An antibody Fv against ribosomal protein uL24

The target is uL24, a protein of the large ribosomal subunit, here from Verrucomicrobiota and possibly represented by a single domain. The site is a set of strands and adjoining loops, where charged side chains mingle with nonpolar ones.

Target sequence: MKNRLKNGDEVVILSGEHKGERGKILQVFPRRERVLVEAINMIKRHQKKESDTKNPEGGILEREAPIHLSKVMKADLYDQRRATKNTGDEGSG

Starting antibody: VH: EVQLQESGPSLVKPSQTLSLTCSVTGDSITNEDWNWIRKFPGNKLEYMGYINYLGGANYNPSLESRISITRDTSKNQYYLQLNSVTTEDTATYFCARLPYLPSKSYWGQGTTLTVSS VL: QAVVTQESALTTSPGETVTLTCRSSTGAVTKGHYANWVQEKPDHLFTGLIGGTSERLPGVPARFSGSLIGDKAALTITGAQTEDEAIYFCALRYSGLWVFGGGTKLTVL

Computed backbone of the complex, before any changes:
Amino acid sequence: MKNRLKNGDEVVILSGEHKGERGKILQVFPRRERVLVEAINMIKRHQKKESDTKNPEGGILEREAPIHLSKVMKADLYDQRRATKNTGDEGSG
Amino acid sequence: EVQLQESGPSLVKPSQTLSLTCSVTGDSITNEDWNWIRKFPGNKLEYMGYINYLGGANYNPSLESRISITRDTSKNQYYLQLNSVTTEDTATYFCARLPYLPSKSYWGQGTTLTVSS
Amino acid sequence: QAVVTQESALTTSPGETVTLTCRSSTGAVTKGHYANWVQEKPDHLFTGLIGGTSERLPGVPARFSGSLIGDKAALTITGAQTEDEAIYFCALRYSGLWVFGGGTKLTVL
Repeated sequence: MKNRLKNGDEVVILSGEHKGERGKILQVFPRRERVLVEAINMIKRHQKKESDTKNPEGGILEREAPIHLSKVMKADLYDQRRATKNTGDEGSG
Repeated sequence: EVQLQESGPSLVKPSQTLSLTCSVTGDSITNEDWNWIRKFPGNKLEYMGYINYLGGANYNPSLESRISITRDTSKNQYYLQLNSVTTEDTATYFCARLPYLPSKSYWGQGTTLTVSS
Repeated sequence: QAVVTQESALTTSPGETVTLTCRSSTGAVTKGHYANWVQEKPDHLFTGLIGGTSERLPGVPARFSGSLIGDKAALTITGAQTEDEAIYFCALRYSGLWVFGGGTKLTVL
């Protein structure tokens, strides 16, 4: 149950414009405490023009921007805590 | 200018596998996420899934047991496979790029596939 | 699964302003849903109009604009033209996947 995130893990976004959304981790940056989550927090990124590049004109790509590790939780843990919270919060009265 | 063109059979029998190709010109398929969308008789659109710029695929949960989206970067093509088709899979299939941010949107012309005995 | 709801049909007249809406079953539409608006004309001609909620895509006439109004995404056509008669779909993104609305048939009389 330790919060060790790795590439491919499914996470739930805990706050912000994407709150409640799920996505797979593309990359973890442990030293910066950041993570890329697929299709979450999209930004425009300039790509340098080079003759051999996959984007021969250079230009603007859509890419994920890193988000802080505190803003994500592994989906299985999130679901477990919601199930536990709902059971405990149910007004038995 | 980016262009998308669907190709594949127009008729497939029930229980068979539907296979479609999207050919992309004017951009590398490794630069974007690329989608498959279908339109049913009766004008309902269904988003089927995408292949991301890294080659990973994500699918509509309603199709996840039957669908596969792959690509060939050397041909600049991406593909749709749909297994175990039924007549309910009869639709016009589109490849498309839908932007997350204000950038270009591309749609193919669509290819109509009929599933019939 | 999220459901995206649009008006099934709207009627307007040339020169009038009309607003189409796009509602999410999960709550308010936000910029994180990356609302897209797409126009369909006969023979399956799909043209993207708006991406990222409010941004007009290249080549799209200035009369088309996107916004958030209340809890919904909205497409506004300011000064509708007869050529704007079409079906308009919105798409909202949820957890990496798009969900289309049922489409709004716009009639311009």

Every effect described here rests on a computed assessment of a predicted interface, so neither structures nor outcomes are measured. Antibody residues are marked HC (heavy chain) or LC (light chain) and numbered sequentially along each chain; unmarked residues belong to the target.

At the start, the third HC binding loop lies against Met42, Ile43, Lys44 and Glu62. The first HC loop meets Lys54, Leu61 and Arg63, the second reaches Glu38, Arg63 and Glu64, and the LC loops cover the region around His18, Glu21 and Ala39. Each trial modifies the running best, initially this design.

Trial 1 changes LC Arg93 to Phe, and predicted affinity falls steeply. The arginine forms a salt bridge with Glu21, rests against Ala39 and hydrogen-bonds to its backbone. The variant cannot be placed reliably on the target, plausibly because a phenyl ring can make neither polar interaction.

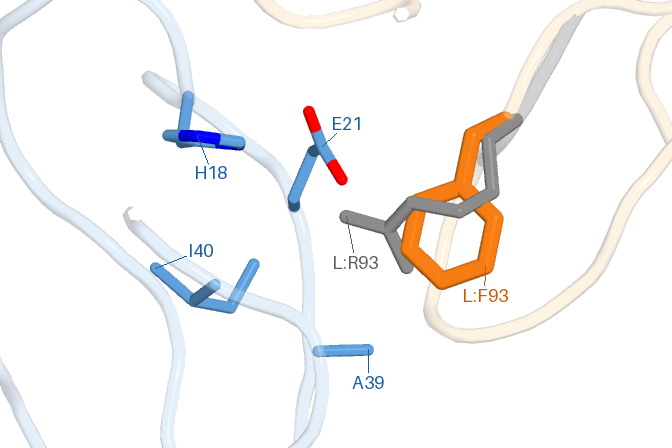
LC Arg93 to Phe is overlaid on the earlier pose near Glu21 and Ala39, with the old side chain gray, the new one orange and target residues blue. In every panel, a dashed line is a polar contact in that particular model; the discussion ignores those that don't recur across predictions.

Trial 2 combines HC Arg97 to Lys, LC Gly32 to Ser and LC Tyr34 to Trp, and is predicted to be harmful. Beforehand, HC Arg97 pairs with Glu62, the LC Gly32 backbone hydrogen-bonds to Edge residue Glu17, and LC Tyr34 both touches and hydrogen-bonds to His18 and Met42. No dependable arrangement emerges afterward, and the loss cannot be assigned to any one of these seemingly mild replacements.

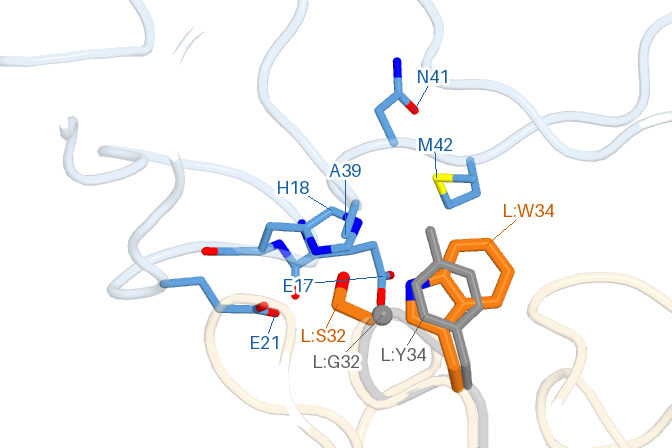
LC Tyr34 to Trp and LC Gly32 to Ser are overlaid on the earlier pose beside Glu17, His18 and Met42.

In trial 3, HC Glu32 to Phe is predicted to boost binding greatly. The glutamate sits close to the like charge of Glu62, whereas the phenylalanine lies against Leu61. Relief of repulsion and new nonpolar contact probably both contribute. Although HC Ser28 loses touch with Lys54, this variant becomes the running best.

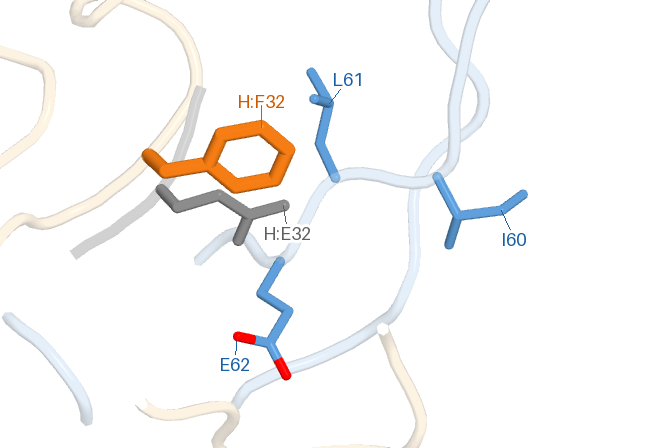
HC Glu32 to Phe is shown with Ile60, Leu61 and Glu62.

With HC Tyr100 to Glu in trial 4, computed binding goes down sharply. The tyrosine lies over Met42 and Glu62, and its backbone hydrogen-bonds to the latter. The variant has no trustworthy placement; losing the ring while bringing a negative charge toward Glu62 is a likely cause.

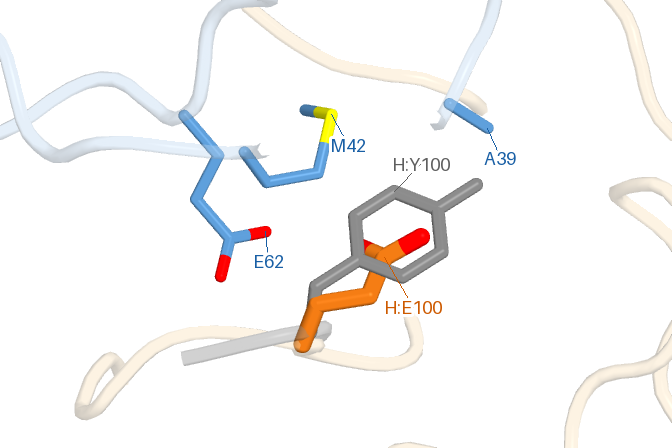
HC Tyr100 to Glu is overlaid on the earlier pose with Ala39, Met42 and Glu62.

Trial 5 takes HC Tyr53 to Trp, and the predicted effect is negative. Either ring rests on Arg63 and hydrogen-bonds to Glu64, and HC Leu101 even gains contact with Glu62. The contacts do not explain the decline.

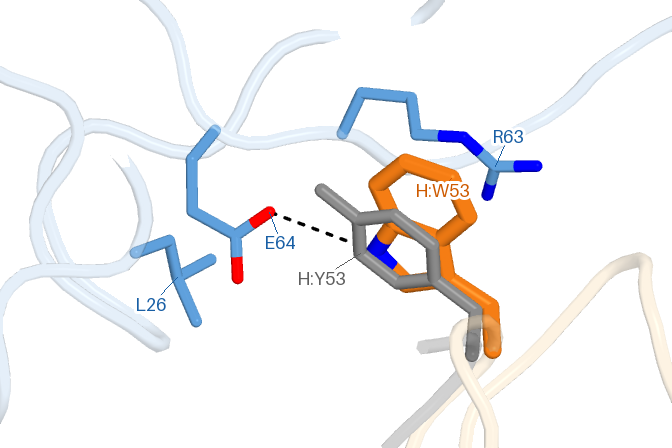
HC Tyr53 to Trp appears beside Leu26, Arg63 and Glu64.

Trial 6, HC Ser28 to Tyr, is predicted to be harmless but brings no clear gain. The serine has no steady partner, while the tyrosine reaches Lys54. That loop contact apparently adds little, and the replacement is not kept.

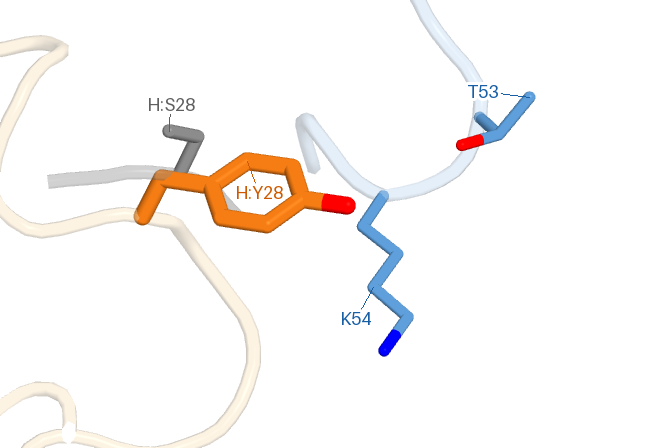
HC Ser28 to Tyr is shown near Thr53 and Lys54.

In trial 7, HC Ser103 to Glu is predicted to diminish binding. The serine only grazes Glu62; the glutamate lies against Lys44 and Ile60 and forms a salt bridge with the lysine. The cost of stripping water from a carboxylate, close to the acidic Glu62, may outweigh that pairing.

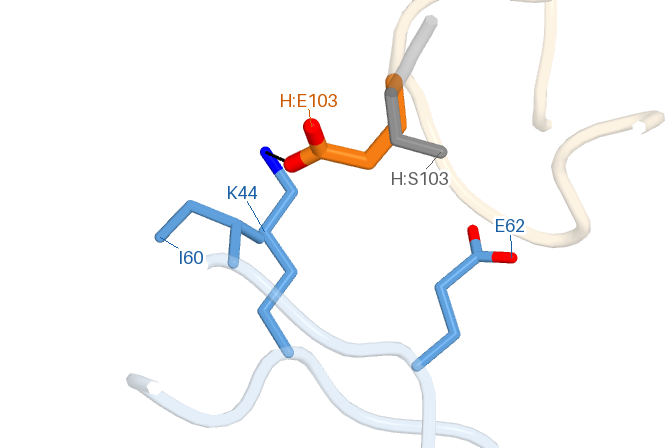
HC Ser103 to Glu is shown with Lys44, Ile60 and Glu62.

Trial 8 joins HC Gly26 to Asp, HC Thr30 to Glu and HC Tyr53 to Thr, and predicted affinity falls. Neither new acid finds a steady partner. HC Thr53 lacks the tyrosine's hydrogen bond to Glu64 and scarcely reaches Arg63, while HC Leu101 loses contact with Met42. Removal of the ring is a plausible cause, but it is not tested alone.

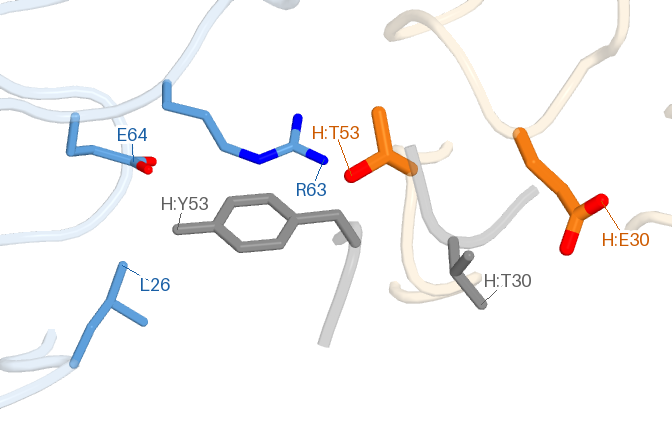
HC Tyr53 to Thr and HC Thr30 to Glu appear with Leu26, Arg63 and Glu64.

Trial 9 changes HC Ser103 to Phe, and computed binding goes up. Where serine just brushes Glu62, the ring fits against Lys44, Glu57, Ile60, Leu61 and Glu62. HC Val2 and HC Asp27 also meet Pro56, and HC Phe32 gains Glu62. Taken with the glutamate result, this suggests a space that suits uncharged bulk, which can use the carbon segments of charged side chains as well as nonpolar neighbors. The replacement is carried forward.

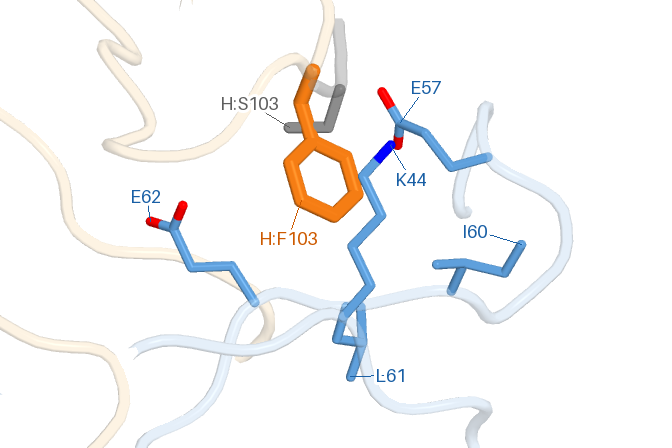
HC Ser103 to Phe is shown among Lys44, Glu57, Ile60, Leu61 and Glu62.

For HC Leu54 to Arg, in trial 10, the predicted effect is about neutral. Arginine makes fuller contact with Leu26 than leucine does. Elsewhere, hydrogen bonds to Gln47 and Lys24 appear while that from HC Pro102 to Lys44 disappears, perhaps an even exchange. The running best keeps its leucine.

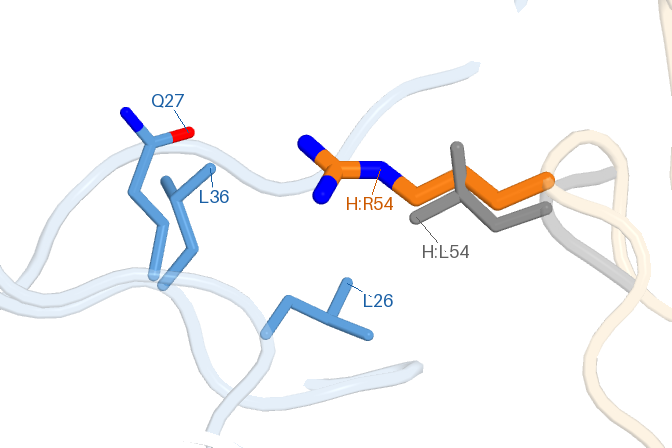
HC Leu54 to Arg appears near Leu26, Gln27 and Leu36.

Trial 11, LC Tyr34 to Ala, is predicted to be very harmful. The tyrosine lies against His18 and Met42 and hydrogen-bonds to the Met42 backbone. A methyl group presumably cannot span that distance, and the variant's position on the target becomes uncertain.

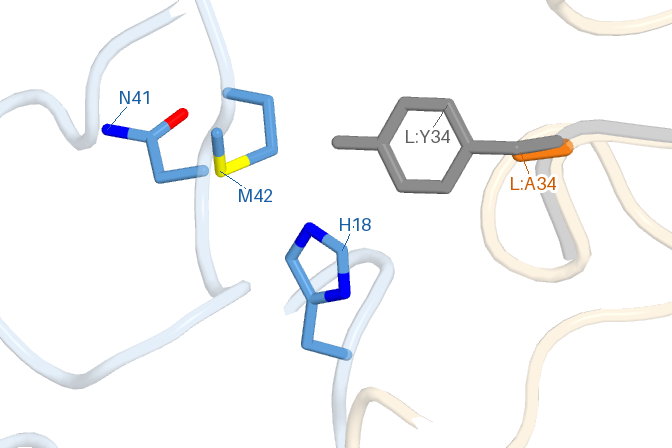
LC Tyr34 to Ala is overlaid on the earlier pose with His18, Asn41 and Met42.

Trial 12 brings together HC Arg97 to Asn, HC Leu101 to Pro and LC Tyr34 to His, with a strongly negative predicted effect. The salt bridge from HC Arg97, by now made with Glu57, is lost. Proline, which has no backbone NH, gives up the leucine's hydrogen bond to Glu62, and contact with Ile43 and Lys44 goes too. The histidine leaves His18 and Met42, and the antibody shifts on the target. Any of these losses could contribute.

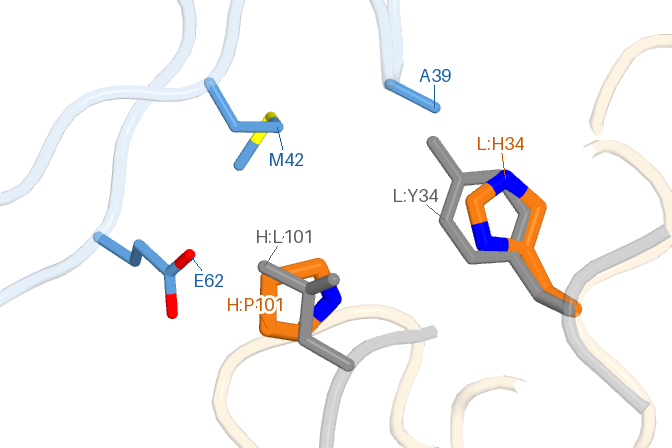
HC Leu101 to Pro and LC Tyr34 to His appear near Ala39, Met42 and Glu62, with the old binder overlaid on the new pose.

In trial 13, HC Gly26 to Arg, LC Ser95 to Asn and LC Gly96 to Ser are made together, and predicted affinity rises. HC Arg26 skims Lys54, Asn55 and Pro56, adding little to the glycine's reach. LC Asn95 preserves the hydrogen bonds to Glu21 and the Arg22 backbone but no longer nestles against Arg22, and LC Ser96 stays in faint contact with Glu21 and Ala39. These small differences neither explain the gain nor single out a replacement. All three enter the running best.

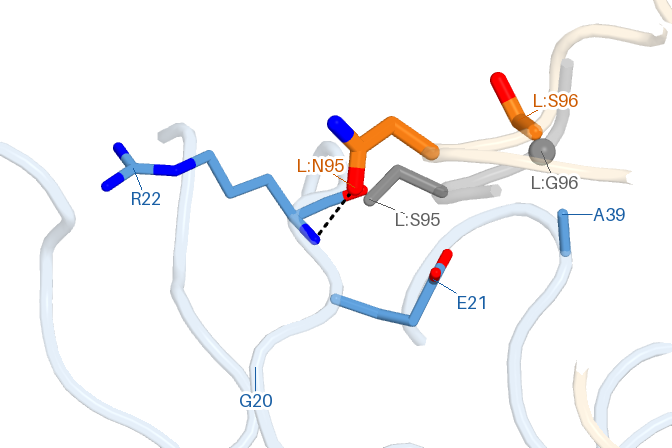
LC Ser95 to Asn and LC Gly96 to Ser are shown with Glu21, Arg22 and Ala39.

Trial 14 combines HC Thr30 to Tyr, HC Asn31 to Asp and HC Tyr50 to Asn, and computed binding goes far down. HC Tyr30 remains marginal, and HC Asp31 adds a salt bridge to Arg63 and a hydrogen bond to Gln47. However, HC Asn50 loses the tyrosine's hold on Glu38, HC Asn52 also releases that residue, and the antibody shifts. Disruption of the hydrogen bonds around Glu38 may outweigh the gains, though no replacement is isolated.

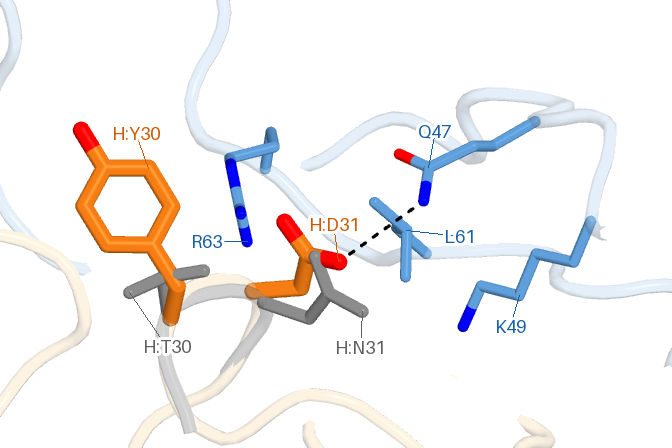
HC Asn31 to Asp and HC Thr30 to Tyr appear near Gln47, Leu61 and Arg63, with the old binder overlaid on the new pose.

Trial 15, HC Arg26 to Asn, leaves predicted affinity essentially unchanged. Both side chains only brush the loop around Lys54, so a positive charge seems unnecessary here. The arginine stays.

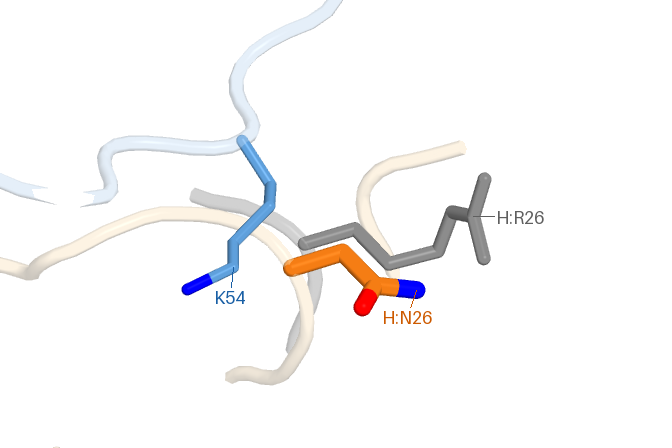
HC Arg26 to Asn is shown beside Lys54.

Trial 16 takes LC Arg93 to Val and is predicted to diminish binding severely. In the running best, the arginine no longer pairs with Glu21 but still rests on Ala39 and hydrogen-bonds to its backbone. Valine, like phenylalanine, yields no reliable placement, suggesting that arginine's reach and hydrogen bonding matter even without the salt bridge.

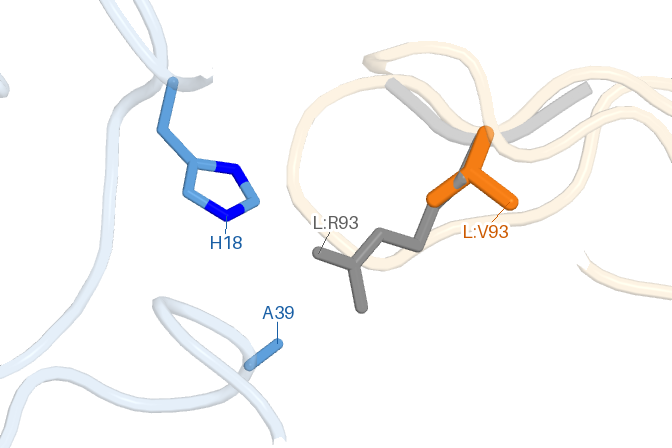
LC Arg93 to Val is overlaid on the earlier pose with His18 and Ala39.

The best design overall is that of trial 13, with a confidently modelled interface and predicted binding far above that of the starting antibody. It carries HC Gly26 to Arg, HC Glu32 to Phe, HC Ser103 to Phe, LC Ser95 to Asn and LC Gly96 to Ser.

Final antibody: VH: EVQLQESGPSLVKPSQTLSLTCSVTRDSITNFDWNWIRKFPGNKLEYMGYINYLGGANYNPSLESRISITRDTSKNQYYLQLNSVTTEDTATYFCARLPYLPFKSYWGQGTTLTVSS VL: QAVVTQESALTTSPGETVTLTCRSSTGAVTKGHYANWVQEKPDHLFTGLIGGTSERLPGVPARFSGSLIGDKAALTITGAQTEDEAIYFCALRYNSLWVFGGGTKLTVL

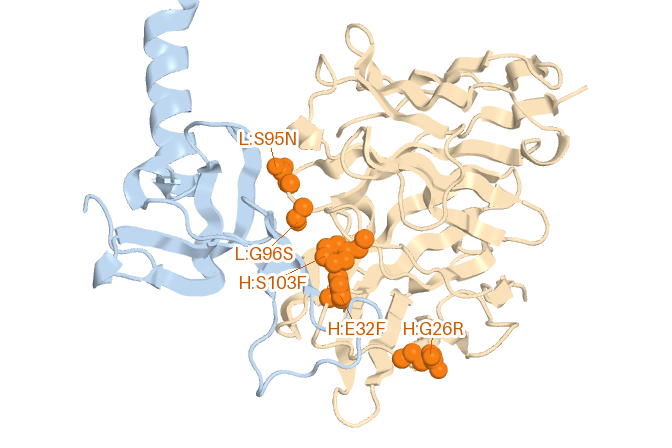
The final complex shows the target in pale blue and the binder in pale orange, with side chains that differ from the start as orange spheres.

Against this target, the predictions favor phenylalanine at HC positions 32 and 103, covering the strand from Ile60 to Glu62. They favor retaining HC Tyr100 over Met42 and Glu62, LC Tyr34 against His18, LC Arg93 at the Ala39 backbone and HC Tyr53 beside Arg63 and Glu64. Combined replacements give less direct support to HC Tyr50 at Glu38, HC Arg97 at Glu57 and HC Leu101 with its backbone hydrogen bond to Glu62. HC positions 26, 28 and 54 appear more tolerant. The predictions disfavor acidic side chains near Glu62, the shrinking of interface tyrosines and nonpolar substitutes for LC Arg93, and a new salt bridge does not by itself ensure better computed binding.